Researcher: A lone tyrosine sits among acidic residues in a helical stretch of our target, a blue (type 1) copper domain-containing protein from Bdellovibrionota.

The target sequence is MNRLFVLALFSAFSVSTHAKTVNMVQAAKAFLGDITDEQASVAYDDPTIEEENKVSELKLKVGDKIKFMNRDEVSHNVSAIESKKKLFDVALQEPGAKNDREIELKQKGTFEVQCAIHPKMKIKLVVE

The starting nanobody is EVQLVESGGGLVQAGGSLRLSCVASGITISNNALAWYRQPPGNERDWVATIRRQIPYDADSVKGRFTVSRDNAKNTLYLQMNSLEPEDTATYYCWDFRNKIWGQGTLVTVSS

Backbone model:
């Protein structure tokens, strides 16, 4: 008599639900991705850092956090809007680490992240 | 001759303070992005702080304890180090991002 056993066909899915904090760096009127504090500190003066780290899209999850780091020479605001739905609105942020701000993402959606003062300064944020 | 020269290092007890200077000659460093790095014995150079114009940026390990500043009229970069810990023992170097030159270093030893 052959032993018949049915194994579960699906691998155990380890779903990591760890909230993470992602740096969003503003330098040279651009949004840069999650770079080190050292890189951020000089990004304005090193176009290689800007070229290699400029982003057009970020994909994050509800519960994740964004740290806004203005490393430019001018102030920026940062808002995330989809139609009339506002995910966040970081008021005018002066340059410097003392002005760093952190927010938690609380809504799913696809948002345009922009600086109102600098119309070419925008990226897409997907919150899942 | 173009050079950066650090000074102000020495032996200090934990909890103490030191002020490092980096004087440029043969070049103007006014408003350049400038940084302090340190190399602990037997380790790689680690970033400590950057100043761009008059805006400082610090590594987490020194935040609140070290202050980077500059005097453009004296062509000099400074590092004020307070609440020193044995882990701060290193040779400290200044770096000019525009001219891509290092200083020769100044040794800081923090004893328990």
């Amino acid at each position: 008599m052959n032993r018949l056993f049915v194994l579960a066909l699906f691998s155990a899915f380890s779903v990591s639900t760890h909230a993470k904090t992602v740096n969003m760096v503003q330098a040279a009127k651009a949004f840069l991705g999650d770079i080190t504090d050292e890189q951020a500190s000089v990004a304005y003066d090193d176009p290689t850092i800007e070229e290699e780290n400029k982003v057009s899209e970020l994909k994050l999850k509800v519960g994740d956090k964004i740290k806004f780091m203005n490393r430019d020479e001018v102030s920026h605001n940062v808002s995330a809007i989809e139609s009339k739905k506002k995910l966040f609105d970081v008021a005018l942020q002066e340059p410097g680490a003392k002005n760093d701000r952190e927010i938690e993402l609380k809504q799913k959606g696809t948002f345009e992240v922009q600086c109102a003062i600098h119309p070419k300064m925008k990226i897409k944020l997907v919150v899942e | 001759e173009v050079q950066l020269v650090e000074s102000g290092g020495g032996l200090v007890q934990a909890g103490g303070s030191l002020r490092l200077s980096c004087v440029a000659s043969g070049i103007t460093i006014s408003n350049n992005a400038l940084a302090w790095y340190r190399q602990p014995p037997g380790n790689e150079r680690d970033w400590v702080a950057t100043i761009r114009r008059q805006i400082p940026y610090d590594a987490d390990s020194v935040k609140g304890r070290f202050t980077v500043s500059r005097d453009n009229a004296k062509n000099t970069l400074y590092l004020q180090m307070n609440s020193l810990e044995p882990e701060d023992t290193a040779t400290y170097y200044c770096w000019d991002f525009r001219n891509k030159i290092w200083g020769q270093g100044t040794l800081v030893t923090v004893s328990s």

How do we judge replacements in the nanobody?

Modeller: Structures and outcomes alike come from prediction, with nothing measured in a laboratory. Each design is compared with the parent sequence, the best so far. Numbering is sequential along each chain, and residues are the binder's unless marked as the target's.

Researcher: In CDR2, Thr50 hydrogen-bonds to target Ser41, while Arg52 pairs with target Asp45 and touches target Tyr44 and Arg71. Phe97 in CDR3 rests on target Val42. What do T50S, R52Y and F97L do to engagement?

Modeller: Predicted engagement is far weaker, with no reliable pose. Losing the salt bridge and trimming two packing side chains may both contribute.

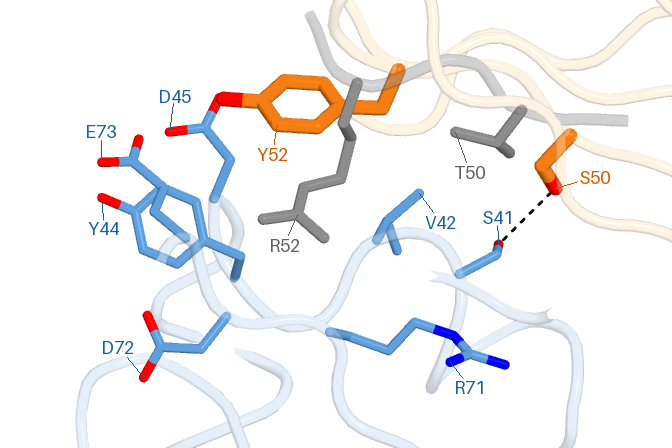
R52Y and T50S near target Ser41, Tyr44 and Asp45, with old side chains gray, new ones orange and target residues blue. The close-ups each come from a single predicted structure, whose polar contacts are dashed; only those that persist from model to model count as bonds in the text.

Researcher: Ala33 in CDR1 touches target Asp45, and Tyr57 in CDR2 lies against target Ser41, Arg71 and Gly96. Would A33K with Y57E mature affinity?

Modeller: No, predicted affinity erodes sharply, and no convincing complex forms. The charges look complementary, but these long side chains may not fit.

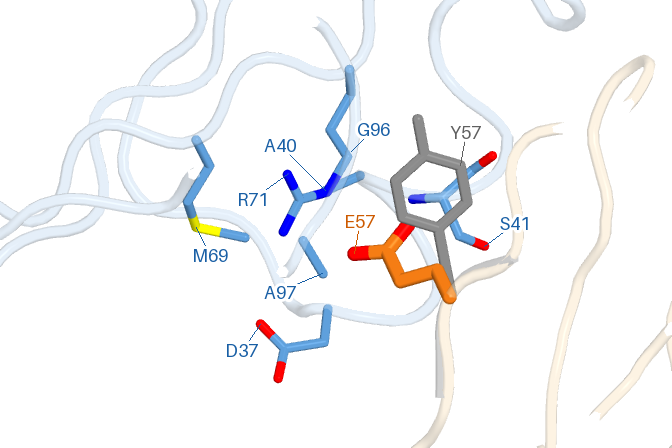
Y57E on the parent's pose, near target Ser41 and Arg71.

Researcher: What happens with A33K, T50L and R52V, where the old residues meet target Asp45, Ser41 and Tyr44?

Modeller: Predicted affinity falls steeply, leaving the pose uncertain. Leucine and valine cannot supply the former hydrogen bonds or salt bridge, a possible cause.

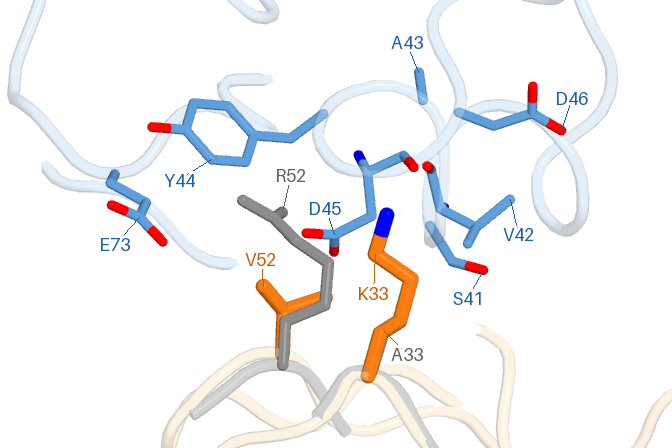
R52V and A33K on the parent's pose, near target Tyr44 and Asp45.

Researcher: Arg53 pairs with target Glu73, Pro56 has no steady contact, and Tyr57 lies against target Arg71. Do R53K, P56T and Y57D make the binder stickier?

Modeller: Yes, stickier in the prediction, and this becomes the parent sequence. Lys53 keeps the salt bridge, Thr56 grazes target Ala97, and Asp57 pairs with target Arg71. That new charge pair plausibly helps, though it is not isolated.

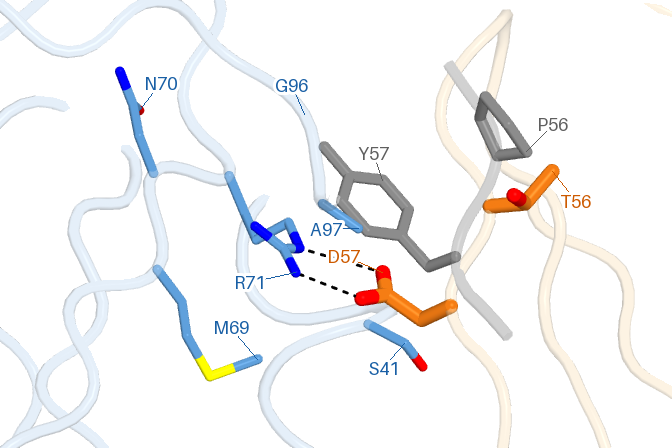
Y57D and P56T near target Arg71 and Ala97.

Researcher: How do T50N and D57Y affect engagement, given Thr50's bond to target Ser41 and Asp57's to target Arg71?

Modeller: It is probably much weaker. Asn50 bonds to the backbone of target Ser41, while Tyr57 packs broadly but forms no salt bridge. Extra packing seems a poor substitute.

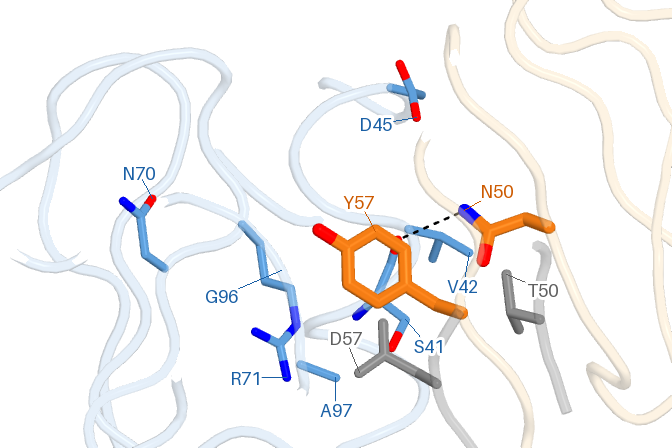
D57Y and T50N near target Ser41 and Arg71.

Researcher: Ile29, Asn32 and Gln54 have no steady target contact. Are I29V, N32T and Q54E affinity-maturing?

Modeller: No, predicted affinity stays about flat. The new residues also make no lasting contact, which likely explains it, and the parent sequence stands.

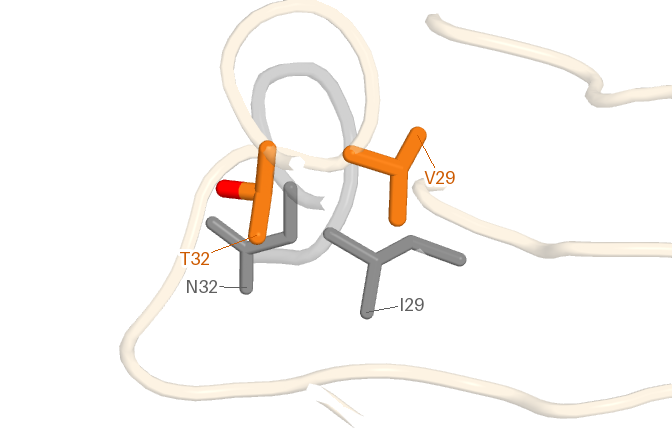
I29V and N32T, with no target residue close enough to draw.

Researcher: Ile55 rests on target Gly96, Thr56 grazes target Ala97, and Phe97 covers target Val42. What follows from I55L, T56K and F97D?

Modeller: Computed affinity falls heavily, without a dependable pose. Aspartate at 97 would put negative charge beside a valine and acidic neighbours, one possible reason.

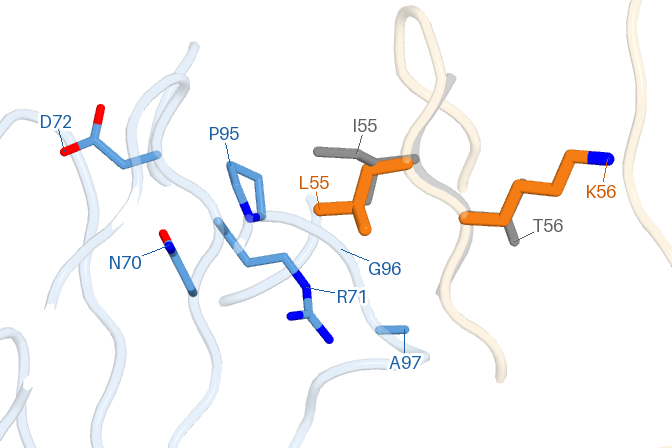
I55L and T56K on the parent's pose, near target Gly96 and Ala97.

Researcher: With Gln54 free of steady contacts and Ile55 on target Gly96, is a design with Q54E and I55N stickier?

Modeller: Yes, it is predicted to be, and both carry forward. Asn55 keeps that packing and hydrogen-bonds to the backbone of target Ala97. Arg52 trades its bond to target Arg71 for a salt bridge with target Glu73. Glu54 makes no steady contact, so asparagine seems the likelier contributor.

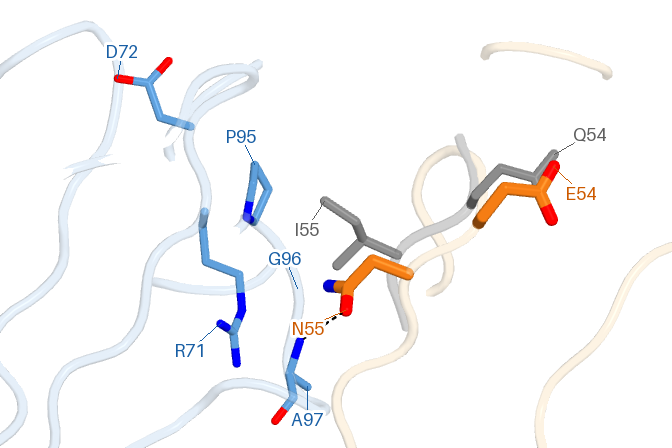
I55N and Q54E near target Gly96 and Ala97.

Researcher: Arg52 now bridges target Asp45 and Glu73, and Asp57 pairs with target Arg71. What consequence do you expect from R52F and D57E?

Modeller: Far weaker predicted engagement, with no settled pose. Phenylalanine forfeits two salt bridges, and glutamate may be too long for its spot.

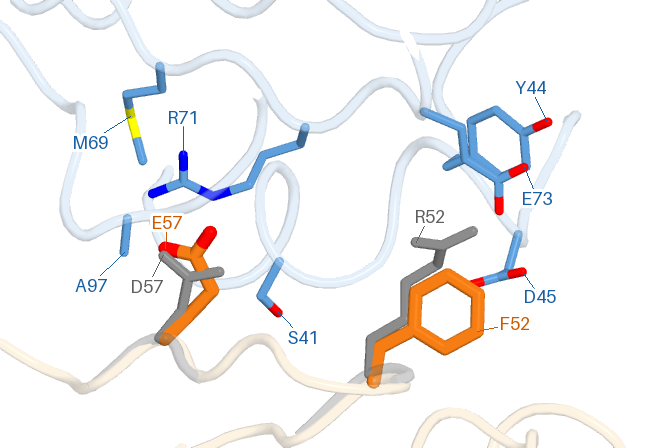
D57E and R52F on the parent's pose, near target Asp45, Arg71 and Glu73.

Researcher: Lys53, Asn55 and Asp57 bond to target Glu73, Ala97 and Arg71 respectively. Would K53R, N55I and D57Y mature affinity?

Modeller: No, modelled affinity erodes badly. Arg53 keeps its salt bridge, but Ile55 only brushes the target and Tyr57 merely packs. The lost polar contacts probably matter.

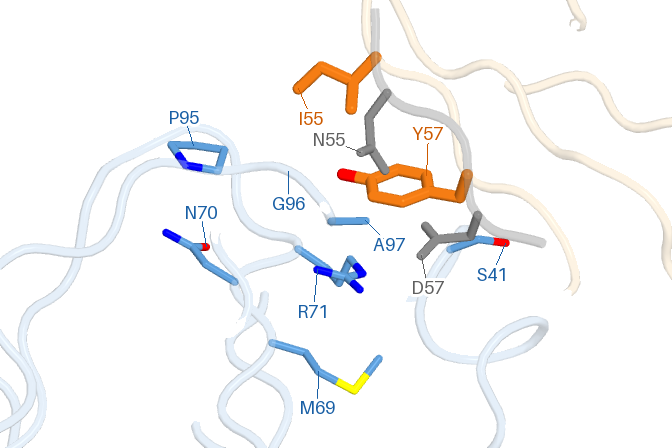
D57Y and N55I near target Arg71, Gly96 and Ala97.

Researcher: Arg52 and Lys53 share target Glu73, Arg52 also holds target Asp45, and Phe97 meets target Val42. What happens with R52M, K53R and F97N?

Modeller: Predicted affinity holds roughly steady, so the parent sequence stays. Met52 packs against target Val42, Tyr44 and Asp45. Arg53 keeps its salt bridge and bonds to target Tyr44, while Asn97 bonds to target Asp46. These gains may offset the lost Arg52 bridges.

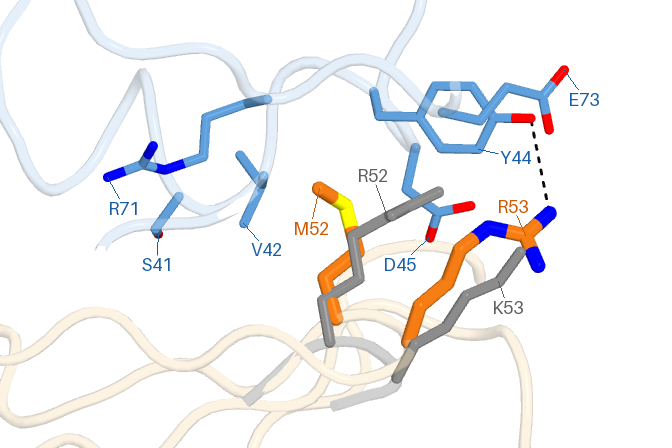
R52M and K53R near target Tyr44, Asp45 and Glu73.

Researcher: Ala33 skims target Val42 and Asp45, Asp57 holds target Arg71, and Phe97 touches target Val42. Do A33P, D57Y and F97Y add stickiness?

Modeller: No, the design is predicted to be less sticky. Pro33 packs on target Asp45 and Tyr97 on target Val42, but the bridge from 57 and Asn55's hydrogen bond disappear, which may account for it.

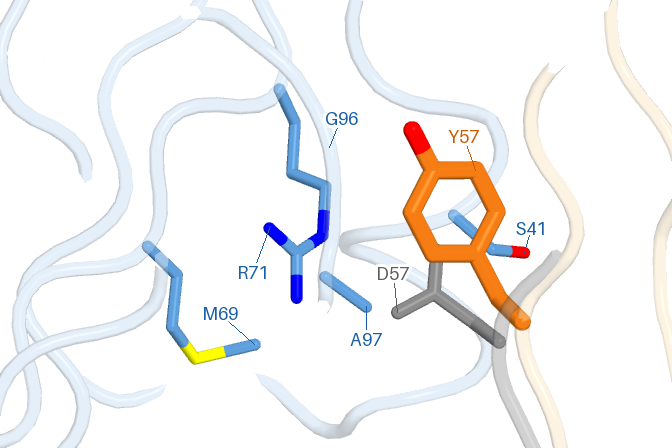
D57Y near target Ser41, Arg71 and Gly96.

Researcher: How does engagement respond to K53N and F97M, replacing the partners of target Glu73 and Val42?

Modeller: It is probably weaker. Asn53 hardly reaches target Glu73, Met97 shifts to target Asp46, and Asn55 loses its hydrogen bond. Any of these could contribute.

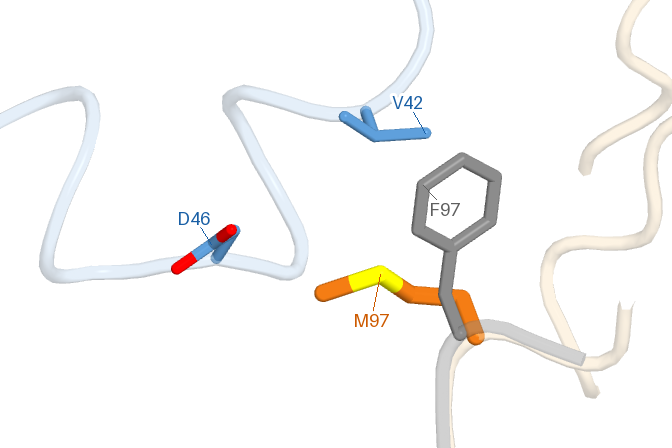
F97M near target Val42 and Asp46.

Researcher: Ala33 skims the target helix, Lys53 pairs with target Glu73, and Asn55 bonds to target Ala97. Are A33P, K53R and N55F affinity-maturing?

Modeller: No, computed affinity is about level, and none is kept. Pro33 packs on target Val42 and Asp45, Arg53 retains the bridge, and Phe55 covers target Pro95 and Gly96. Here packing may repay the lost hydrogen bond.

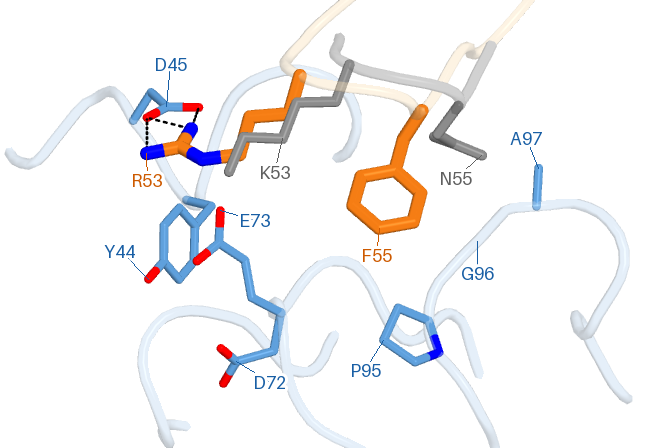
N55F and K53R near target Glu73, Pro95 and Gly96.

Researcher: Thr50 and Asn55 bond to target Ser41 and Ala97, and Asp58 grazes target Asp37. What do T50I, N55L and D58N do to affinity?

Modeller: Its predicted value drops steeply, with no trustworthy pose. Removing two hydrogen-bonding side chains together is a plausible cause.

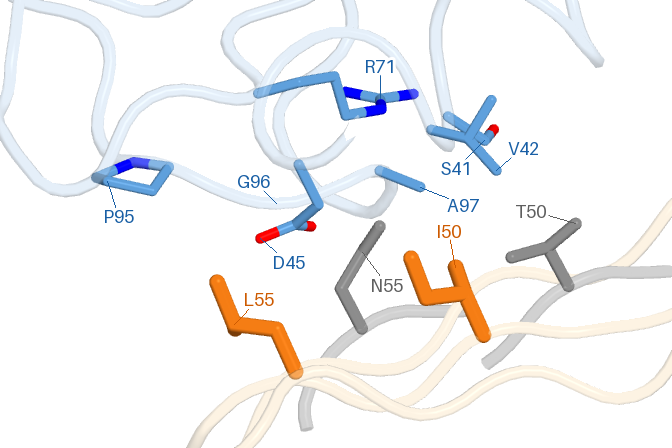
T50I and N55L near target Ser41 and Ala97.

Researcher: Arg52 and Lys53 engage target Asp45 and Glu73, with Asp58 near target Asp37. Do R52L, K53L and D58Q make it stickier?

Modeller: No, far less sticky in the model, which finds no firm pose. The acidic patch loses both positive partners, the likely problem.

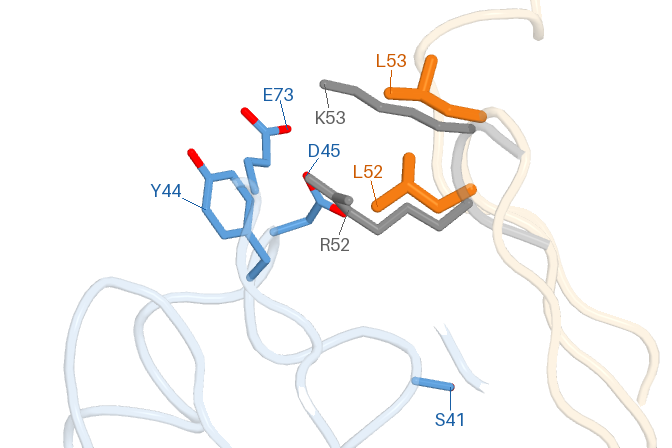
R52L and K53L on the parent's pose, near target Asp45 and Glu73.

Researcher: Ile29 has no steady contact, Ala33 skims target Val42 and Asp45, and Asp58 grazes target Asp37. How would I29V, A33I and D58Y change engagement?

Modeller: It is probably stronger, giving a new parent sequence. Ile33 packs on target Asp45, and Phe97 now reaches target Asp45 and Asp46. Val29 and Tyr58 make no steady contact. Snugger packing or less repulsion from target Asp37 could explain it.

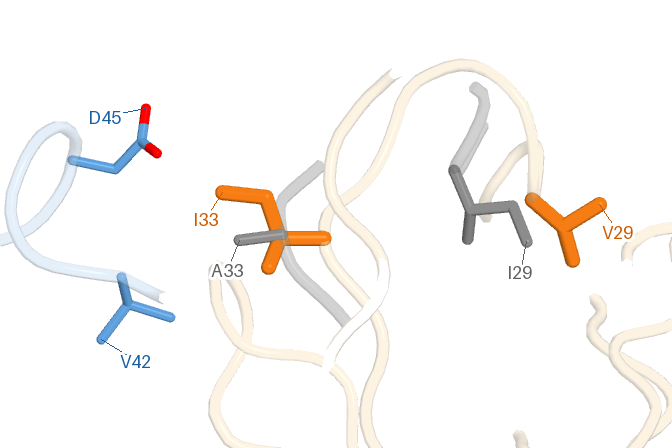
A33I and I29V near target Val42 and Asp45.

Researcher: Ile33 and Arg52 both meet target Asp45, and Asn55 bonds to target Ala97. Would I33M, R52I and N55G mature affinity?

Modeller: No, predicted affinity erodes severely, and the pose is unresolved. Losing Arg52's bridges along with Asn55's bond may be too costly.

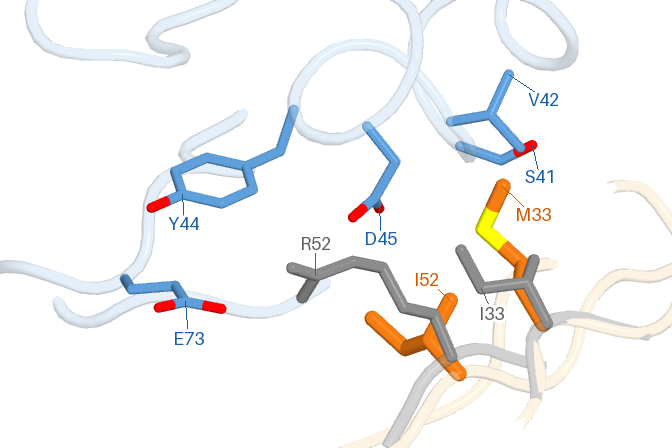
R52I and I33M on the parent's pose, near target Asp45 and Glu73.

Researcher: Which design is best overall?

Modeller: The one carrying I29V, A33I, R53K, Q54E, I55N, P56T, Y57D and D58Y. It is predicted to be far better than the start, with moderate confidence in its interface.

Its sequence is EVQLVESGGGLVQAGGSLRLSCVASGITVSNNILAWYRQPPGNERDWVATIRKENTDYADSVKGRFTVSRDNAKNTLYLQMNSLEPEDTATYYCWDFRNKIWGQGTLVTVSS

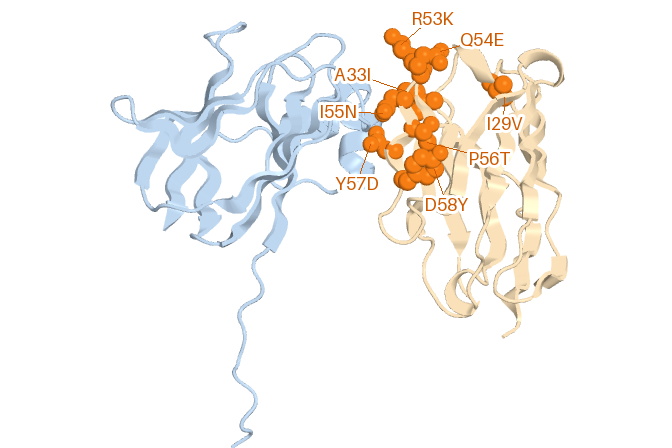
The final complex, with the target pale blue, the binder pale orange and changed side chains as orange spheres.

Researcher: What does this target want from a binder?

Modeller: The predictions favor a CDR2 with matched charges: Arg52 and lysine or arginine at 53 facing target Asp45 and Glu73, and a short Asp57 facing target Arg71. They also favor Thr50 bonding to target Ser41 and Asn55 to the backbone of target Ala97. Ile33 and Phe97 pack against the target helix, as do framework Tyr37 and Trp47, which were never varied.

Met52 and Phe55 are each tolerated in a design with Arg53 and new contacts elsewhere. The predictions argue against other replacements tried at 52, replacing Thr50, losing the charge at 53, lysine at 33, and tyrosine or glutamate at 57. Every design combines replacements, so these individual preferences remain inferences.